Scientist: The target is a GrpB family protein from the Patescibacteria group.

Target sequence: MKKVTFITSEELRPLVTRVFGEEVLRIAKLVPTAEVSHVGATSIPGSLTSGDLDISINVSQKEFPLTVQALQKLYHQNHPEMWTDEFALFHKKDHPLIPISIIVSVKGSRFDEHVQQRDLLRNNRELLEEYNSLKRSFEGKTLEEYSAAKREMFGPNGDSAFLKKYKSLL

Starting minibinder: GALDIVFSLIEDLRVAGGDKDKRQDAYEDFLAALKEEDKSADEAESANIQFIKAIVKLFFAFVFEFDDLDDLKTMLDIMEKFFKKQ

This is the structural model for those sequences.
């Protein structure tokens, strides 16, 4: 059973910078109108990360179906049962250097929040340390336990004090 | 052609290094050079210019904020390798 460990985003920065640059070019070749952003913990100085590269792809509603179709050439579907006409997920967990998570959202939809979350945490040291403390509390727990806790903290029915503070600052 | 204009941008960004004003100037020169190239382009060449412009715009927005010069060098090498395959 795989256990969660956390390292600093700085420990992965050279690797992540390289892999993200290569992936952004692959995505842009297929979907040149997409807005592609480095998001998640590895994009935030001082953040703790479990070691995934998270990429946000934002497109117009018109472009969304063709974008989702095109991205299947690069990435595997992730939780397709949760997809909507405004939201899709992909992954490349078998990437030789680092696991990749892809979030595709329609610009302006309720799913279009990952860049804003990144920017908030980049600019609020106290909030970042609160998030890091929550991550530390899962050190050594299973990946399944950590994933479930993240869904409780950030899901639509999330009830944590951190989620309430986070949403009040959006 | 359009690729030569991209490689000139890459070299200008290498020379600019950490100077963000020079990075912005290099990008503006790139856009102006592509606009001039587009004036005499046929339909297929113009479509290729717009495609290149879109990719470079996305890539430049990403690297513009880099403070770490080793990161900048890595990204410019990746960009150069990508466009040499085109």
């Amino acid at each position: 059973m795989k256990k969660v460990t956390f390292i600093t985003s700085e420990e992965l920065r050279p690797l992540v910078t390289r892999v993200f640059g290569e992936e952004v070019l692959r995505i842009a070749k297929l979907v040149p109108t997409a807005e592609v952003s480095h998001v998640g913990a590895t994009s935030i100085p001082g953040s703790l990360t479990s070691g995934d590269l998270d990429i946000s792809i934002n497109v117009s509603q018109k472009e969304f179906p063709l974008t989702v179709q095109a991205l299947q050439k690069l990435y595997h579907q992730n939780h397709p049962e949760m997809w909507t006409d405004e939201f899709a997920l992909f992954h490349k967990k078998d990437h030789p250097l680092i696991p990749i998570s892809i979030i595709v959202s329609v610009k302006g939809s309720r799913f279009d929040e990952h860049v804003q979350q990144r920017d908030l945490l980049r600019n609020n040291r106290e909030l970042l340390e609160e998030y890091n403390s929550l991550k530390r509390s899962f050190e050594g727990k299973t990946l399944e336990e950590y994933s479930a806790a993240k869904r409780e903290m950030f899901g639509p029915n999330g009830d944590s004090a951190f989620l309430k503070k986070y949403k009040s600052l959006l | 052609g359009a690729l030569d204009i991209v490689f000139s941008l890459i070299e200008d960004l290498r020379v600019a290094g950490g100077d963000k004003d020079k990075r912005q100037d290099a990008y503006e020169d790139f856009l102006a050079a592509l606009k001039e190239e587009d004036k005499s382009a046929d339909e297929a060449e113009s479509a290729n210019i717009q495609f290149i412009k879109a990719i470079v715009k996305l890539f430049f927005a990403f690297v513009f904020e880099f403070d770490d010069l080793d990161d900048l060098k890595t990204m410019l090498d990746i960009m150069e390798k990508f466009f040499k395959k085109q």

All structures here are computed, so every effect on binding is a prediction rather than a measurement.

What does F62K do to the binder?

Colleague: It makes a poorer predicted binder. F62, in binder helix 3, rests against target F20, whereas the lysine variant has no reliably modeled binding position. A charged side chain is probably a poor replacement at this aromatic contact. The starting design remains the template for further substitutions.

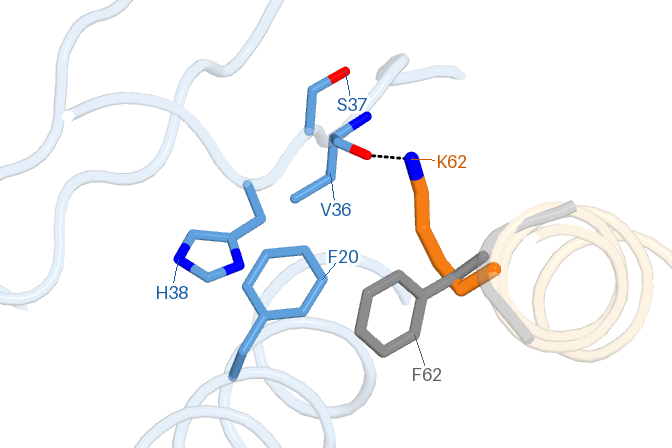
F62K near target F20, V36 and H38, with the old side chain in gray, the new one in orange and target residues in blue. These views use one predicted model apiece and draw its polar contacts as dashes; some don't hold up in repeat predictions, and the text doesn't count them.

Scientist: What about D71W+I78N?

Colleague: Together they are predicted to weaken binding, so neither is kept. In binder helix 4, D71 forms a salt bridge with target R13 and touches T17, while I78 lies against target R18 and E22. The variant cannot be placed with confidence. It gives up both a complementary charge and a hydrophobic side chain, and this step cannot separate their effects.

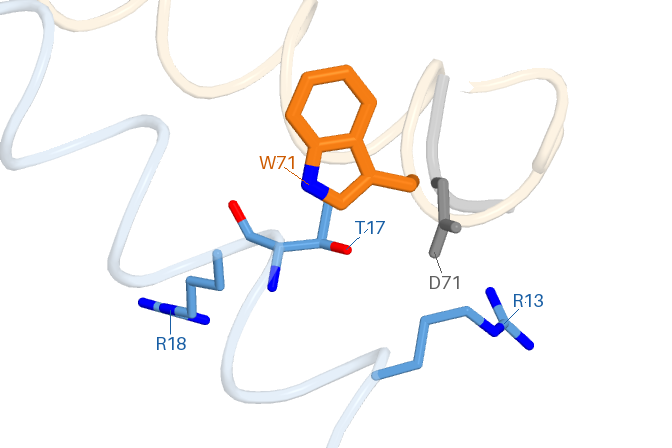
D71W beside target R13, T17 and R18, with the variant superimposed on the template's pose.

Scientist: How does I55L fare?

Colleague: It is a poorer predicted binder, and I55 stays. This helix 3 isoleucine sits against target A28, and with leucine the binding arrangement becomes uncertain. The two are alike in size and hydrophobicity, which suggests that the position of the branch matters.

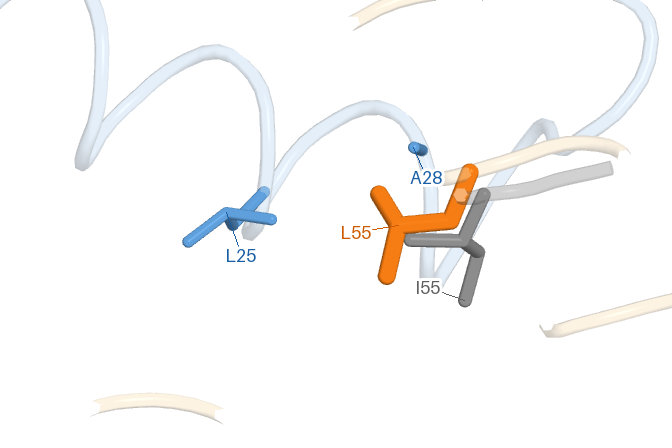
I55L with target L25 and A28.

Scientist: And A54I, next door?

Colleague: That is predicted to weaken binding too. Binder A54 only grazes P32 in a target loop, and the variant gives no dependable pose, so contacts cannot tell us why. The template keeps alanine.

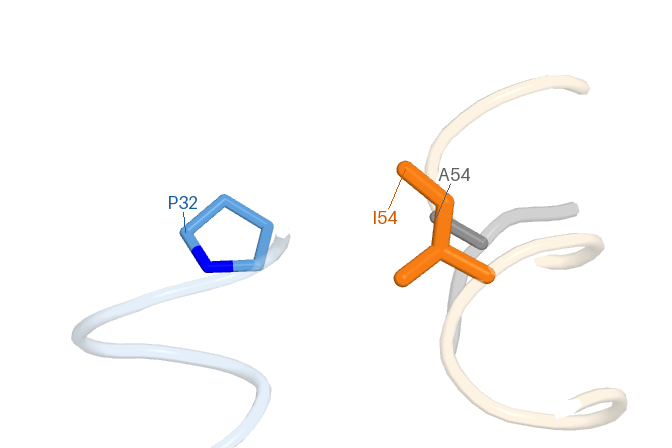
A54I next to target P32.

Scientist: What happens with F66I+I78N?

Colleague: The result is a poorer predicted binder, and the pair is dropped. In the template, F66 reaches from a binder loop to target T17, and I78 covers target R18 and E22. With both replaced, the model settles on no clear placement. I78N was also in the earlier pair, which makes it a suspect without isolating it.

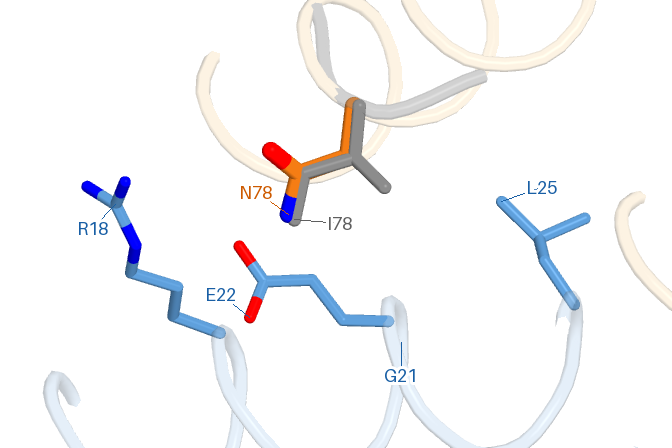
I78N among target R18, G21, E22 and L25, with the variant overlaid on the template's pose.

Scientist: And F66I alone?

Colleague: It is a far better predicted binder and becomes the template. Unlike F66 against target T17, I66 has no lasting contact with the target. Binder D71 gains packing against target R13, while binder L58 loses target V24. These shifts hardly explain so large an effect, though a smaller loop residue may let the neighboring helices seat better. The comparison also points to I78N as the liability in the previous step.

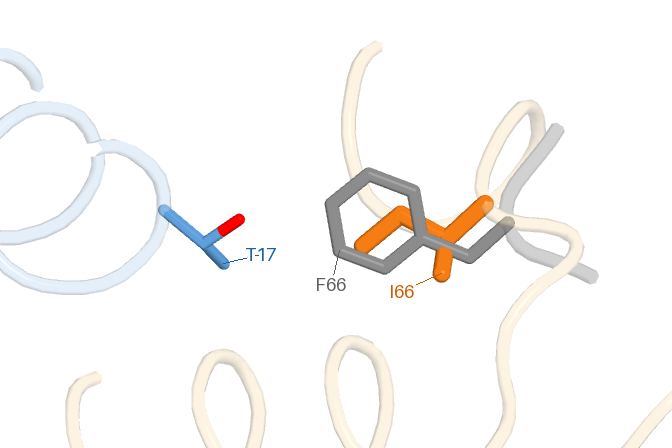
F66I alongside target T17.

Scientist: What does D71E do on this template?

Colleague: It is predicted to weaken binding, so aspartate stays. Binder E71 still touches target R13 and T17, but the salt bridge to R13 disappears, as does the one from binder D68. The charge is unchanged, so the extra length probably upsets the geometry around that arginine.

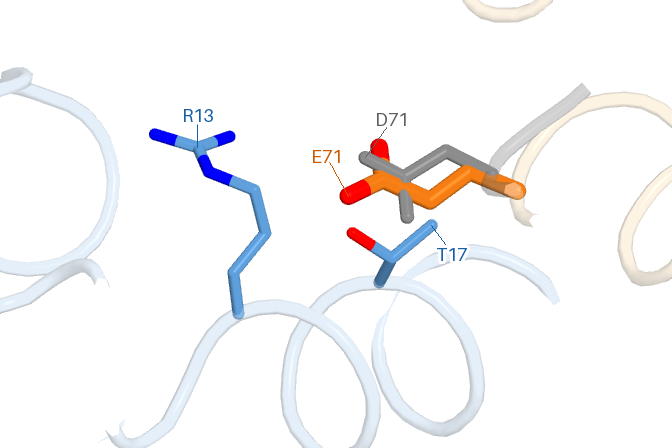
D71E with target R13 and T17.

Scientist: How about L58N+F64Q?

Colleague: This pair is predicted to strengthen binding, and both enter the template. Binder L58 lay against target A28 and V36. N58 still touches V36 and adds hydrogen bonds to the target backbone at A34 and V36. An amide can satisfy exposed backbone groups around a strand, which leucine cannot do.

Position 64, also in binder helix 3, has no persistent target contact before or after. Elsewhere, binder E65 gains salt bridges to target R118 and R122, binder I55 reaches target K29, and binder F59 leaves target G21. The hydrogen bonds are a plausible explanation, but neither substitution appears alone, so the credit belongs to the pair.

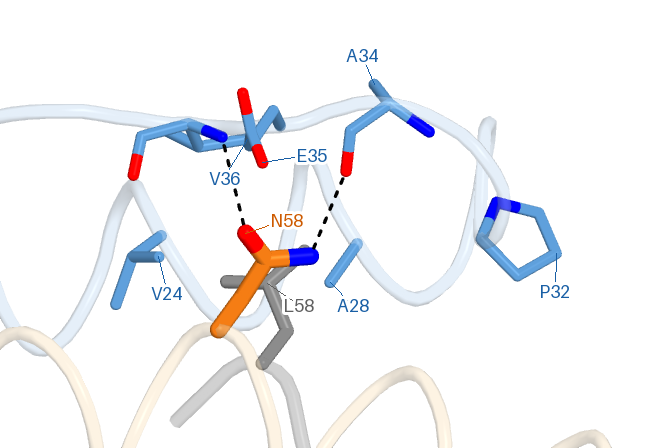
L58N near target A28, A34, E35 and V36.

Scientist: What comes of F62I?

Colleague: A poorer predicted binder, so F62 is retained. Its ring spans target T17, F20 and H38, while isoleucine meets F20 and V24. Binder I78 picks up target G21, but binder I55 loses target K29, and binder D71 loses its hydrogen bond to target T17. Together with F62K, this suggests that the site favors a broad aromatic face, with hydrophobicity alone falling short.

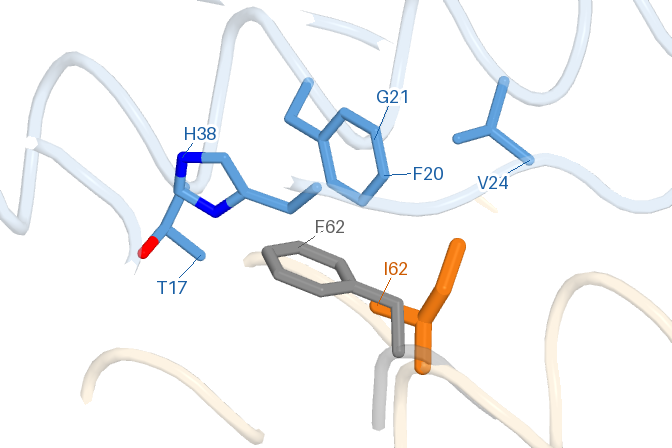
F62I among target T17, F20, V24 and H38.

Scientist: Back at position 54, what does A54L do?

Colleague: Predicted binding is about the same, and the template keeps alanine. Either residue rests on target P32, so the added bulk finds no new partner. Isoleucine's branch near the backbone may have been harder to fit in the helix, although that step used a different template.

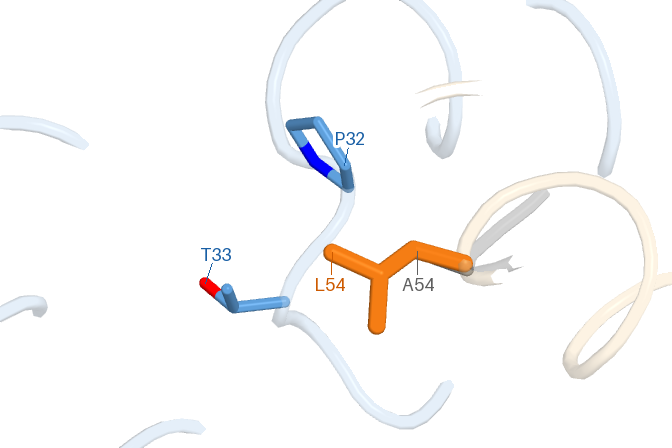
A54L beside target P32 and T33.

Scientist: And F51E?

Colleague: It leaves predicted binding essentially unchanged and is not carried forward. F51, in binder helix 3, leans on target K29 and P32, whereas glutamate forms a salt bridge with K29. Binder N58 also gains contact with target A28, and binder Q86 hydrogen-bonds to target K29. The new interactions may roughly repay the lost packing.

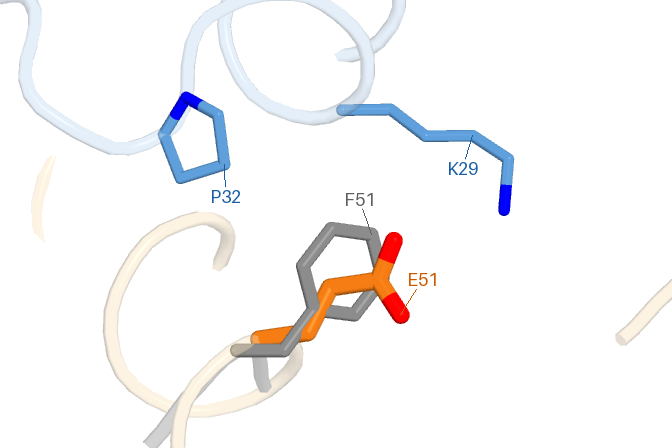
F51E with target K29 and P32.

Scientist: What is the effect of D68F?

Colleague: The variant is a comparable predicted binder, so D68 stays. Phenylalanine in this binder loop still lies against target R13 but cannot form aspartate's salt bridge. Binder D70 pairs with that arginine instead, which may compensate.

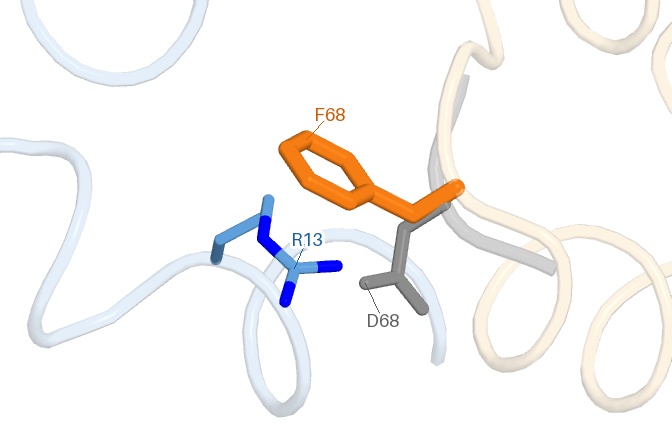
D68F next to target R13.

Scientist: How does F59A turn out?

Colleague: It is a better predicted binder and becomes the template. F59, in binder helix 3, pressed against target V24 and L25, while alanine only brushes L25. Binder N58 now reaches target A28 and binder I78 reaches target G21, though binder M75 loses target T17. The ring may have been too bulky to let its neighbors settle against the target helix.

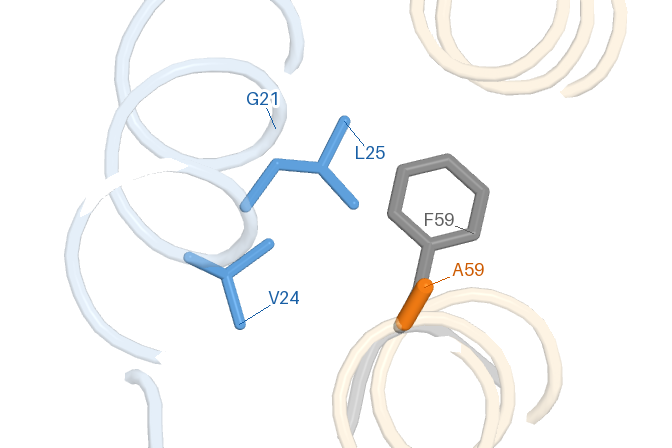
F59A near target G21, V24 and L25.

Scientist: What about I78T?

Colleague: Little changes in predicted binding, and I78 is kept. Isoleucine touches target R18, G21 and E22. Threonine retains only E22, while binder Q86 gains a hydrogen bond to target K29. A small polar residue is thus tolerated here, so polarity alone is unlikely to explain I78N. Asparagine's shape or the earlier template may have mattered.

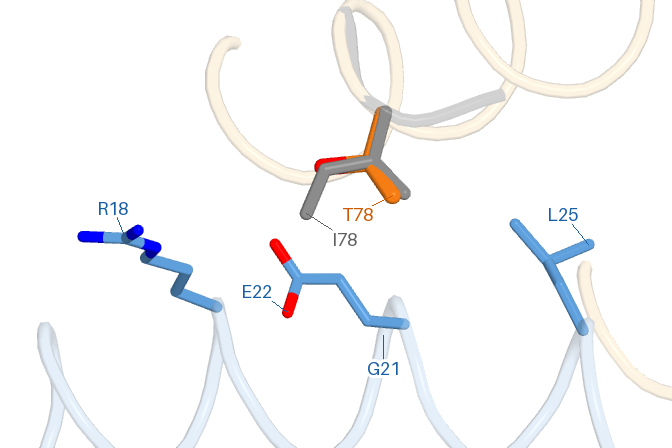
I78T with target R18, G21, E22 and L25.

Scientist: And I78M?

Colleague: It is about level with the template as a predicted binder and is not adopted. Methionine covers the same target residues as isoleucine, R18, G21 and E22, so its flexible nonpolar chain appears to do the same job.

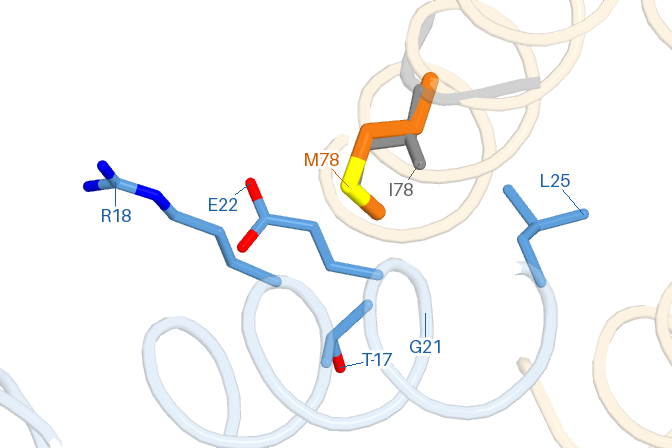
I78M alongside target R18, G21, E22 and L25.

Scientist: What does D71E do now that the template has changed?

Colleague: This time predicted binding holds about steady, and the template keeps D71. Glutamate preserves the packing against target R13 and T17, the salt bridge to R13 and the hydrogen bond to T17. Binder D68 loses its packing and salt bridge with target R13. Earlier, neither position kept its bridge, so the difference may be that the arginine now retains an acidic partner.

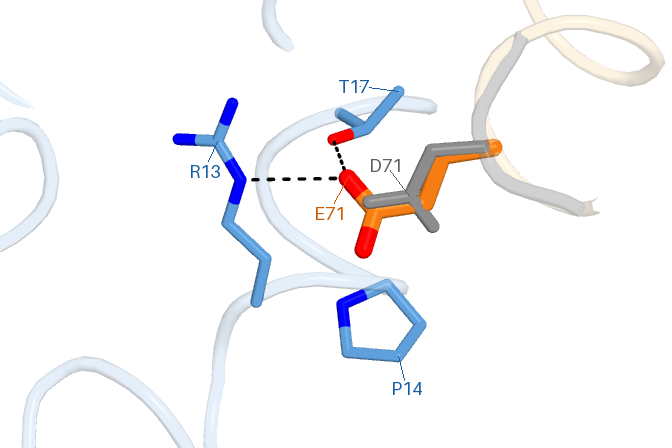
D71E near target R13, P14 and T17.

Scientist: How does S8D+T74L compare?

Colleague: The pair makes no appreciable difference to predicted binding, and neither is kept. Position 8, in binder helix 1, has no regular target contact with either side chain. In helix 4, binder T74 touches target R18, and leucine extends to T17 as well. Binder Q86 gains a hydrogen bond to target K29, while binder I78 loses target G21. These effects may be small or may cancel.

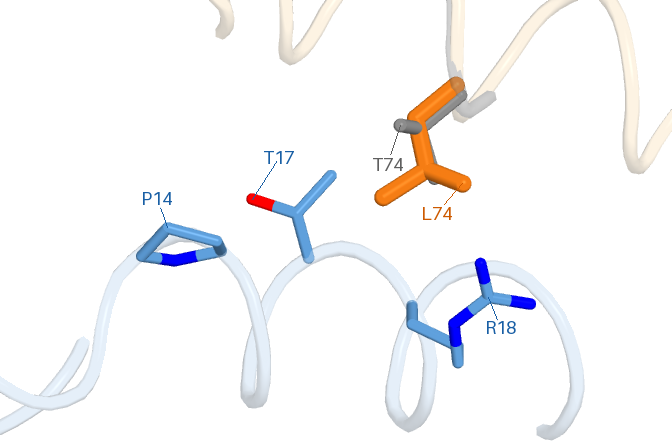
T74L beside target P14, T17 and R18.

Scientist: And K81E?

Colleague: It is a similar predicted binder, so K81 stays. Neither residue at this helix 4 position engages the target consistently, which probably explains why reversing the charge matters so little.

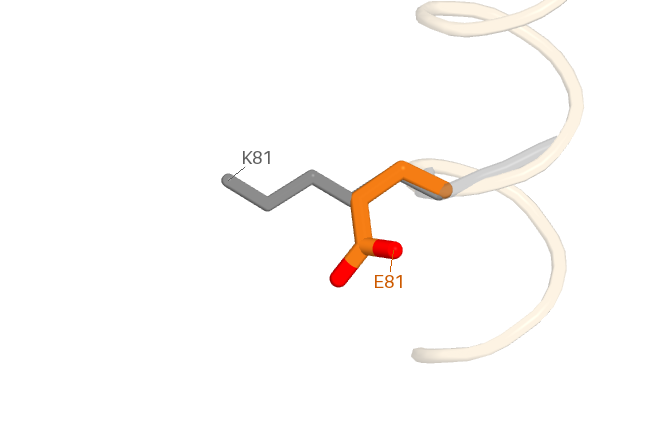
K81E on the binder, with no target residue near enough to show.

Scientist: Which design comes out best overall?

Colleague: The template carrying L58N+F59A+F64Q+F66I. It is a far better predicted binder than the start, and its interface is modeled with confidence.

Its sequence: GALDIVFSLIEDLRVAGGDKDKRQDAYEDFLAALKEEDKSADEAESANIQFIKAIVKNAFAFVQEIDDLDDLKTMLDIMEKFFKKQ

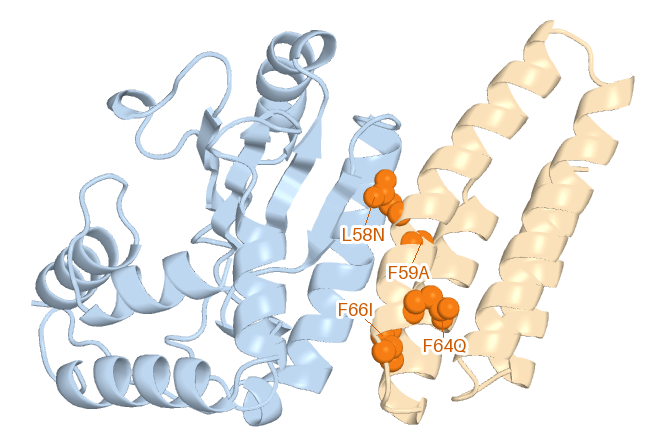
The whole final complex, with the target in pale blue, the binder in pale orange and the side chains that differ from the start as orange spheres.

Scientist: So what does this target want from a binder?

Colleague: The predictions favor binder helices 3 and 4 lying along the target's helical surface from R13 to K29. On helix 3, they favor an aromatic F62 against target T17, F20 and G21, and isoleucine at 55 against target A28 and K29. N58, favored together with Q64, offers an amide to the target backbone at A34 and V36, while binder E65 pairs with target R118 and R122. Target R13 appears to want an acidic partner, supplied here by binder D68 and D71.

Binder F51, A54, T74, M75, I78 and F82 complete the packing. Several are tolerant: glutamate at 51, leucine at 54, and threonine or methionine at 78 each leave predicted binding about the same.

More bulk is not always favored, since alanine at 59 and isoleucine at 66 both give better predicted binders than phenylalanine while touching the target less. On the templates where they appear, the predictions argue against lysine or isoleucine at 62, leucine at 55, isoleucine at 54, asparagine at 78, and substitutions that leave target R13 without a salt bridge.